# Side-chain changes in a minibinder against EcfA2

A phenylalanine lies at the center of the binding site on EcfA2, offering its aromatic ring to a binder helix amid a mix of nonpolar and charged loop residues. The target, from Bacillales, is an ATP-binding protein of an energy-coupling factor transporter. All structures and shifts in binding described here come from computation, not measurement.

Target sequence: MDIVFSKVEHRYMEGTPFEKVAIKDFSITIPSGSFTAVIGHTGSGKSTFIQHINGLLRPFAGSVKVGKYEIKAGEKKVDLKELRKRVGLVFQYPEHQLFEETVEKDICFGPINFGLPKDKAIRRAKELLPLVGLKEDILSASPFQLSGGQMRRVAIAGVLAVQPSVLVLDEPAASLDPEGRDQMMKLFYDYHQTNDTTTVLVTHHMEDAAKYADQIIVLHNGSVEMVGGRELIFEQAARLNEIGLDLPKPVRFLQSIKEKFGLEEVPMHFDTKGTSHFLGNVLKHKGE

Starting 64-residue binder: GKIIFKTFQDAVDYIKKNPDKPDVKAYVEEVMKKLKGVKDPKERKTFLEIMLLRFIDIFSGREE

The two are predicted to dock like this:
């Protein structure tokens, strides 16, 4: 499902002295089946942007189209149940959605709520457990007896059990240590690749945006600043710094090496291995 | 008839108009109880957004 924002505007506290435009003249297309990262400073409009995708917020001006579903300013006819069936959201603290007596009931809640027979919902839950790194015996456990990591994986399974065509990830790994973050992001990327979802990642972690995204959207003060692939975006070092964003650490390191050794060009590596290999070659030649 | 939420504001309005309805009251009390254990302002906001979505899922299609 494509996601199309057409001249969208949204405001906080409309009609008061404290009215603030959260996004303005906001036009962007997220292609069906893409993995799109959304980056920007605090207050740039990232949360407002993703909340228009599932209809949690409605535009004050313009329209948001998610596949065949269109949410226009001034309209109150939105089939939220059908939209929410298609759009899965994973919030930063997804474990807060756990509320049933058993893990099975939590994972099956969404599918059953959207009309899947209980026996089919249970079968789907069992199929999802390996994908989220859980064993089948967890289904009979209380969610509140689980570790925080297990609770999060159960909550994610509940979102995925609905089989959404659009998957929105709102800083899904922000509270995790580096190893936990890498495991979580790989889970979402593997799911995206296997199921051809339209995936939107809101993150402040530049390495994750560089590693996983087909397209990067840079937001600044409620507007689209830049759109492009990781090379195009992260070669804009001066502009990113002006709007309060950093480069991925490998890219920043290679930029400093370019300057120190007076190189005309450096390859753009987004991981430590490629960066180390390039550095080894540079130092070897300079030592001659 | 059956409860239908066409907008998220419809759900907020339904809660505000039905504070003493037993199922709504029970849901809101559970939400407020859990919210006391969530101290970080950003986490509290996310929690309430999740609970609003959960409310819509549970209450859609019930008899008024």

Each variant is compared with the parent sequence, the best design up to that point. All changes are in the binder.

## 1. E43W+E49D

In binder helix 3, Glu43 rests on target Tyr93 and hydrogen-bonds to His96, while Glu49 bonds to target Gln51 and touches Leu56 and Phe91. The variant is likely a poorer binder than the parent sequence. It cannot be placed reliably on the target, so either the bulk of tryptophan or the shorter reach of aspartate could be responsible.

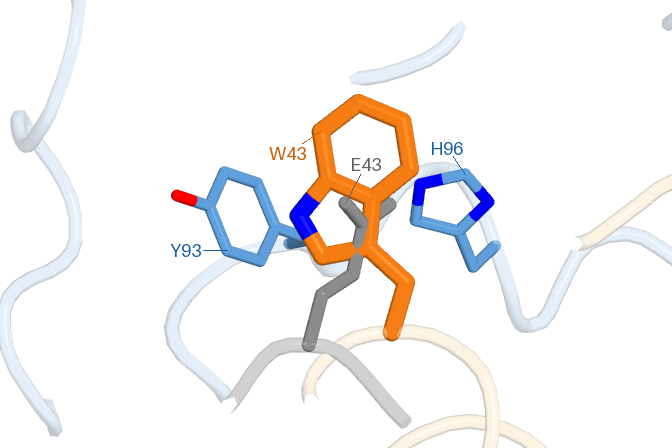
E43W beside target Tyr93 and His96, with the old side chain gray, the new one orange and target residues blue. In every panel, a dashed line is a polar contact in that particular model; only those that persist from model to model count as bonds in the text.

## 2. T7I+E49G

Binder loop residue Thr7 lies against target Arg58 and Lys76, and Glu49 bonds to target Gln51. One would expect this variant to bind more weakly than the parent sequence. Its bound arrangement is uncertain. Glycine may loosen helix 3 and isoleucine removes a hydroxyl from the loop, but the effects cannot be separated.

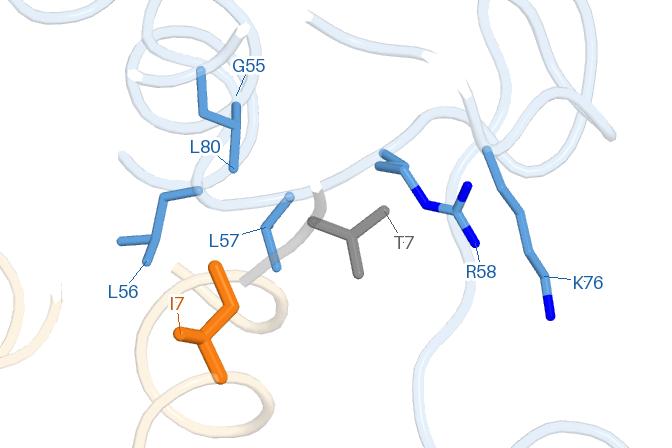
T7I, superimposed on the parent complex, near target Leu56, Arg58 and Lys76.

## 3. K42L+E49Q

Lys42 in binder helix 3 forms a salt bridge with target Glu171 and a hydrogen bond with Gln92; Glu49 reaches target Gln51. Predicted affinity turns out lower, and no dependable complex emerges. Glutamine can still form hydrogen bonds, whereas leucine can make neither of lysine's polar links, though neither change is tested alone.

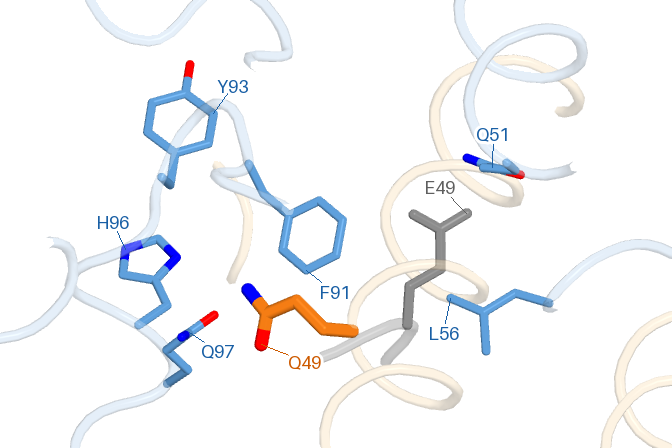
E49Q with target Gln51, Leu56 and Phe91.

## 4. L53P

Leu53, within binder helix 3, sits against target Arg84 and Phe91. With L53P, the binder ends up binding worse in the prediction. Its new contacts are unresolved, but proline lacks the backbone NH that a helix relies on and probably distorts the binder's main contact surface.

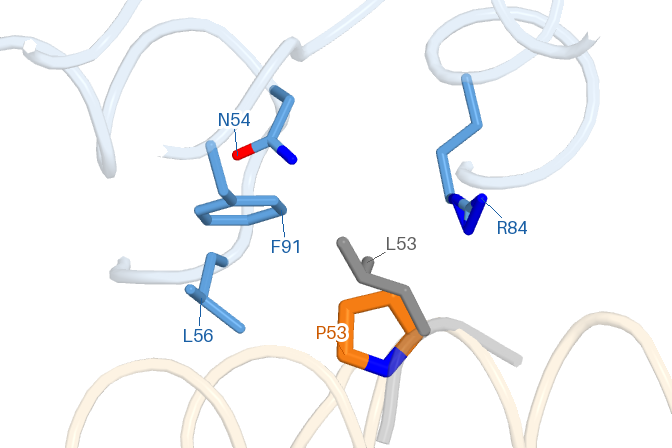
L53P, superimposed on the parent complex, near target Leu56, Arg84 and Phe91.

## 5. F8Q+K42E

Phe8 in binder helix 1 nestles against target Gly55, Leu56 and Leu80, and Lys42 pairs with target Glu171. As modelled, the changes render the binder less sticky, with no well-defined placement. Both are plausible liabilities: glutamine puts a polar group on a nonpolar patch, and glutamate brings a like charge toward Glu171.

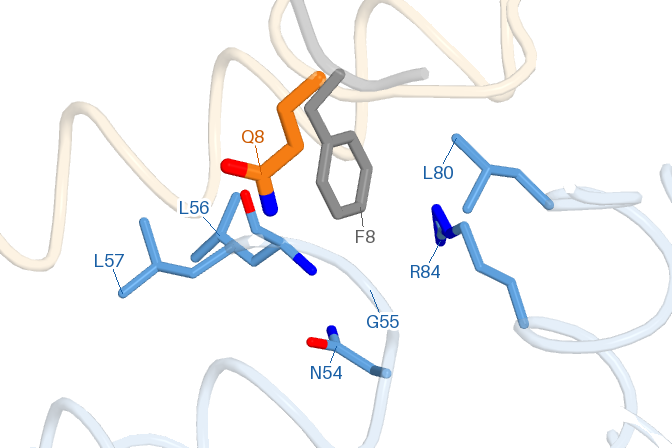
F8Q, superimposed on the parent complex, by target Gly55, Leu56 and Leu80.

## 6. F47L+I50K

In binder helix 3, Phe47 leans on target His96, and Ile50 fits among target Phe91, His96 and Gln97. The variant is likely a weaker binder than the parent sequence, which remains the starting design. No trustworthy geometry results. Burying a lysine is probably costly, and losing the aromatic ring may add to the penalty.

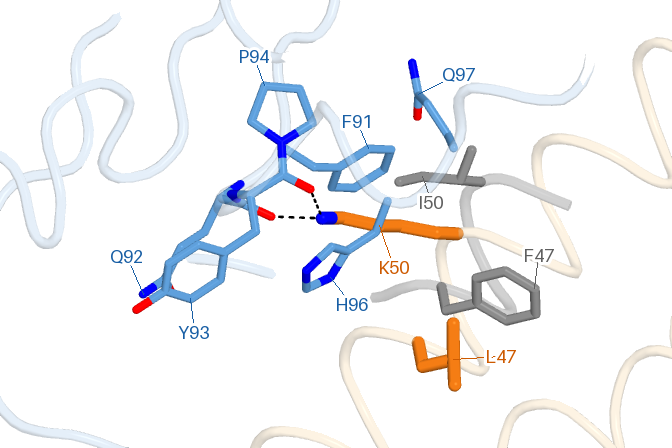
F47L+I50K facing target Phe91, His96 and Gln97.

## 7. K6N

Binder loop residue Lys6 only grazes target Lys76, Val78 and Leu80. One would expect the K6N variant to bind far more tightly, and it becomes the parent sequence. Asn6 hydrogen-bonds to the backbone of target Val78 and Leu80 and rests against Leu80. Nearby, binder Ile4 gains contacts with target Lys77 and Asp79, and Thr7 shifts from target Arg58 to Leu57. The short amide appears to fasten the two loops together, while also removing a positive charge from a lysine-rich neighborhood.

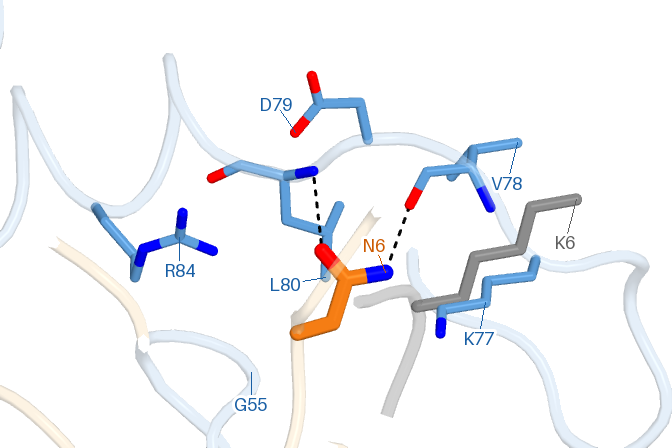
K6N with target Val78, Asp79 and Leu80, the earlier binder superimposed on the new complex.

## 8. D57L

Asp57 in binder helix 3 forms a salt bridge with target Arg84 and touches Phe109. Computed affinity following D57L is essentially unchanged, and the change is not kept. The leucine lies against both target residues, suggesting that nonpolar contact roughly repays the lost charge pair.

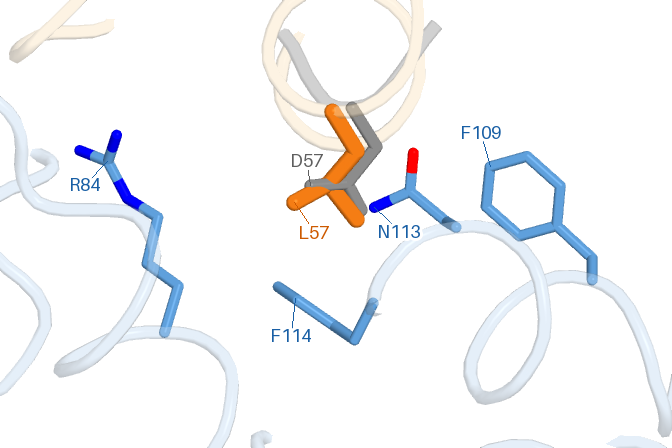
D57L among target Arg84, Phe109, Asn113 and Phe114.

## 9. I4T

Binder loop residue Ile4 touches target Lys77 and Asp79, and its backbone hydrogen-bonds to Lys77. With I4T, the binder is predicted to end up binding worse. Thr4 keeps only the Asp79 contact, and binder Asp10 loses its salt bridge with target Lys77. The larger isoleucine may help hold that lysine in position.

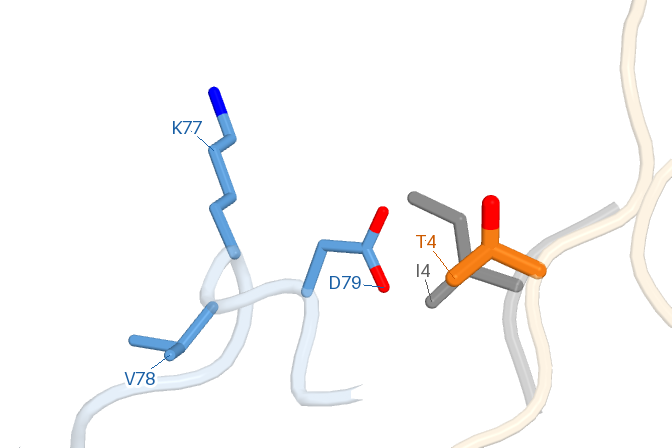
I4T beside target Lys77, Val78 and Asp79.

## 10. V38L+R54N

Binder loop residue Val38 scarcely reaches target His96, while Arg54 in helix 3 lies on target Phe99 and forms a salt bridge with Glu100. The changes render the modelled binder far less sticky, leaving its position uncertain. Asparagine has neither the reach nor the charge of arginine, making R54N the likelier cause, although V38L cannot be excluded.

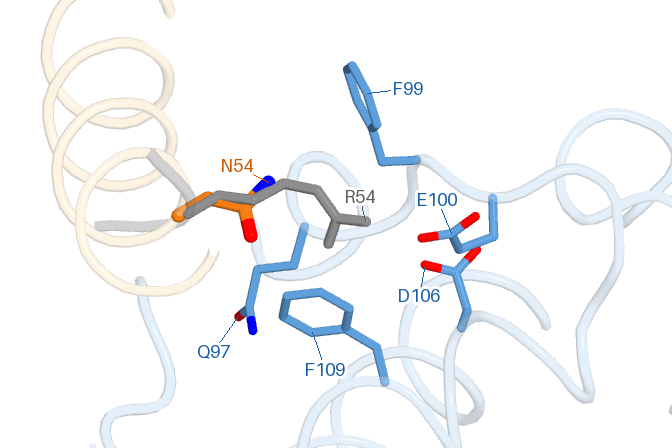
R54N, superimposed on the parent complex, near target Phe99, Glu100 and Phe109.

## 11. L53Y

In the current parent sequence, Leu53 contacts target Leu56 and Phe91. L53Y likely gives a poorer binder and is set aside. Tyrosine keeps both partners and a few contacts form elsewhere, but target Lys77 loses its hydrogen bond to binder Ile4 and its salt bridge to binder Asp10. In this background, the larger ring may seat the binder less favorably.

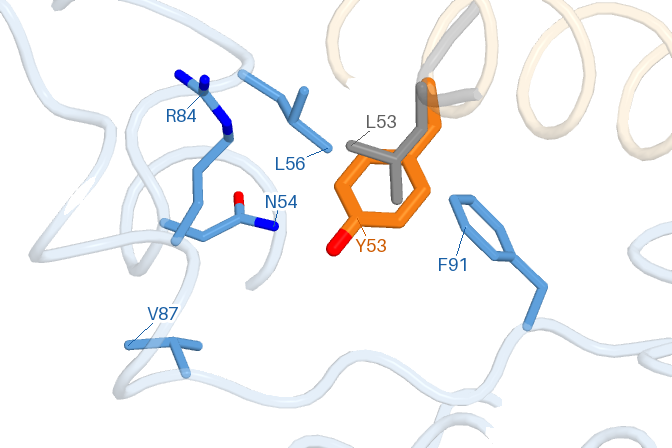
L53Y with target Leu56, Arg84 and Phe91.

## 12. E49K+D57L

Binder Glu49 bonds to target Gln51, and Asp57 meets target Arg84 and Phe109. One would expect this variant to bind about as tightly as the parent sequence, which is retained. Lys49 now lies along target Phe91, and the new leucine touches target Phe109. Since D57L alone is also neutral, the bond to Gln51 seems dispensable here.

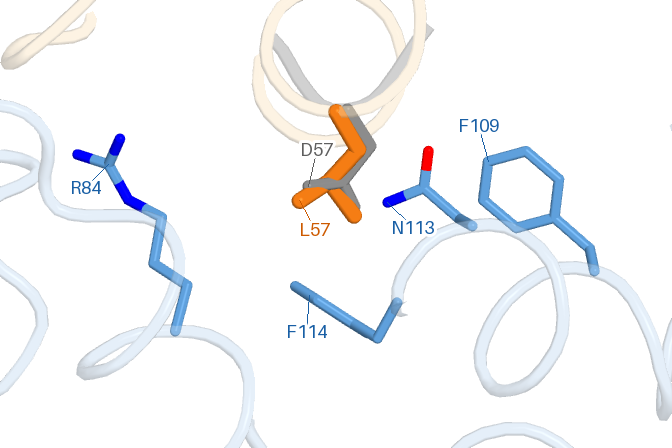
D57L near target Arg84, Phe109 and Phe114.

## 13. L53Y+D57L

Binder Leu53 rests on target Leu56 and Phe91; one helical turn away, Asp57 engages target Arg84 and Phe109. Predicted affinity turns out higher, and both changes are carried forward. Tyr53 keeps the same partners, while binder Leu57 contacts target Phe109 and Phe114 and makes a backbone hydrogen bond to Asn113.

Alone, L53Y is unfavorable and D57L neutral, so the gain belongs to the combination. Perhaps releasing the salt bridge lets the helix accommodate tyrosine while leucine settles onto the aromatic patch.

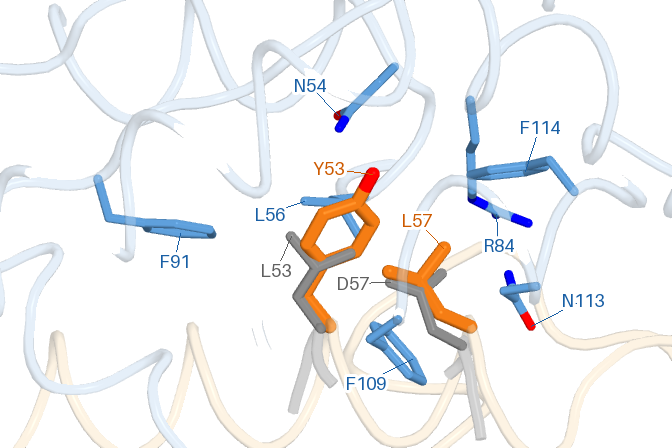
L53Y+D57L with target Leu56, Phe91, Phe109, Asn113 and Phe114.

## 14. K2N+F5L

In the binder's N-terminal loop, Lys2 has no lasting target contact, and Phe5 bonds through its backbone to target Arg84. With K2N+F5L, the binder ends up binding better in the prediction and becomes the parent sequence. Asn2 remains free, Leu5 keeps the backbone bond, and binder Ile4 gains contact with target Lys77 as Thr7 leaves target Arg58. These small shifts do not explain the gain or show which change produces it.

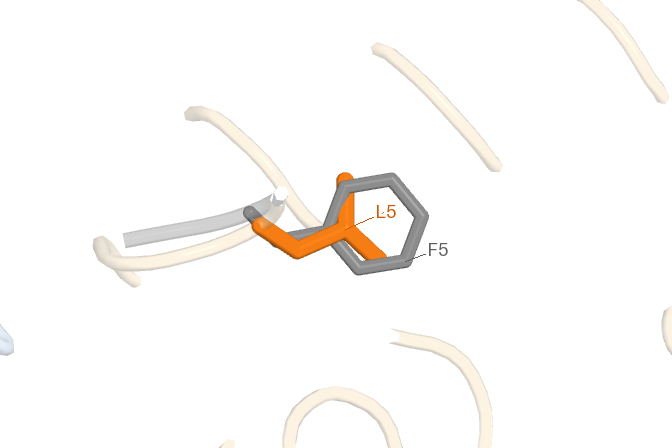
F5L, with no target residue close enough to be drawn.

## 15. Y53E

Binder Tyr53 lies against target Leu56 and Phe91. As modelled, Y53E renders the binder no more or less sticky, so tyrosine stays. Glutamate preserves both contacts and adds a hydrogen bond to target Asn54, which may offset the cost of placing a charge beside nonpolar groups.

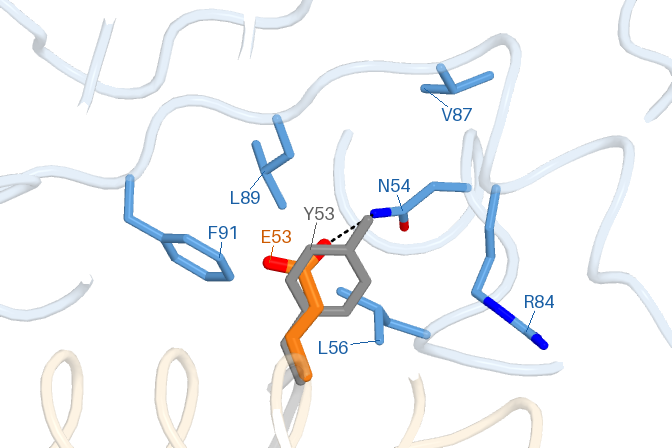
Y53E with target Asn54, Leu56 and Phe91.

## 16. R44K+T46I

In binder helix 3, Arg44 makes no persistent target contact, while Thr46 touches target Phe91 and Tyr93. The variant is likely on par with the parent sequence and is not adopted. Lys44 stays clear of the target, and Ile46 adds target Gln92 to its neighbors. Both changes seem conservative, preserving charge at one position and a branched shape at the other.

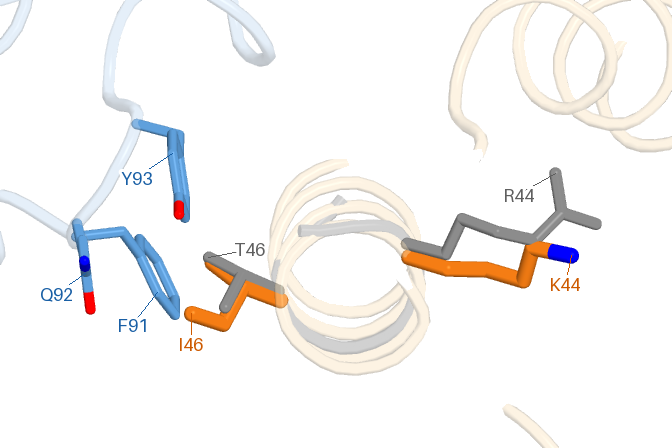
R44K+T46I with target Phe91, Gln92 and Tyr93.

## The resulting design and the target's preferences

The best design is variant 14, which carries K2N+F5L+K6N+L53Y+D57L and is predicted to bind far better than the start.

Final sequence: GNIILNTFQDAVDYIKKNPDKPDVKAYVEEVMKKLKGVKDPKERKTFLEIMLYRFILIFSGREE

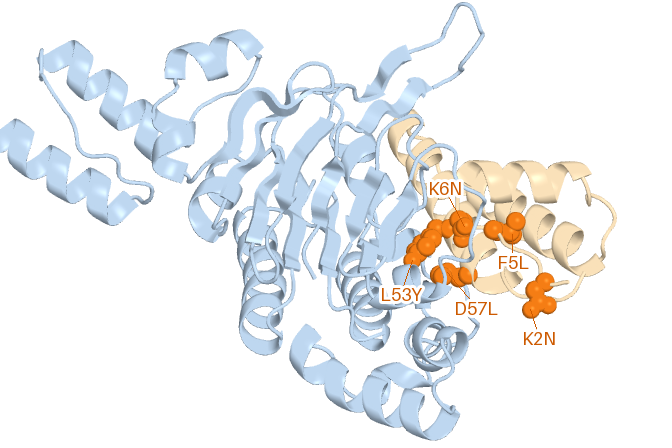
The final complex, with the target pale blue, the binder pale orange and side chains that differ from the start as orange spheres.

The predictions favor a binder that grips two adjoining regions. At the target loop from Lys77 to Leu80, a short amide at binder position 6 bonds to the backbone and gives the clearest single gain. Isoleucine is preferred over threonine at position 4. Binder Asp10 pairs with target Lys77, and Phe8 covers nearby target Leu56.

Across the target's aromatic surface, the predictions favor an unbroken helix 3. Threonine or isoleucine suits binder position 46, and a nonpolar residue appears to suit position 50, both against target Phe91. A long, positive side chain at position 54 spans target Phe99 and Glu100. Leucine at position 57 meets target Phe109 and Phe114, but helps only alongside tyrosine or glutamate at position 53 among the variants tried. Position 49 tolerates lysine, at least with D57L.

The predictions argue against proline within helix 3. They also caution against polar replacements for binder Phe8 or Ile50, shortening Arg54 and removing the positive charge of Lys42, although these warnings rest on paired changes.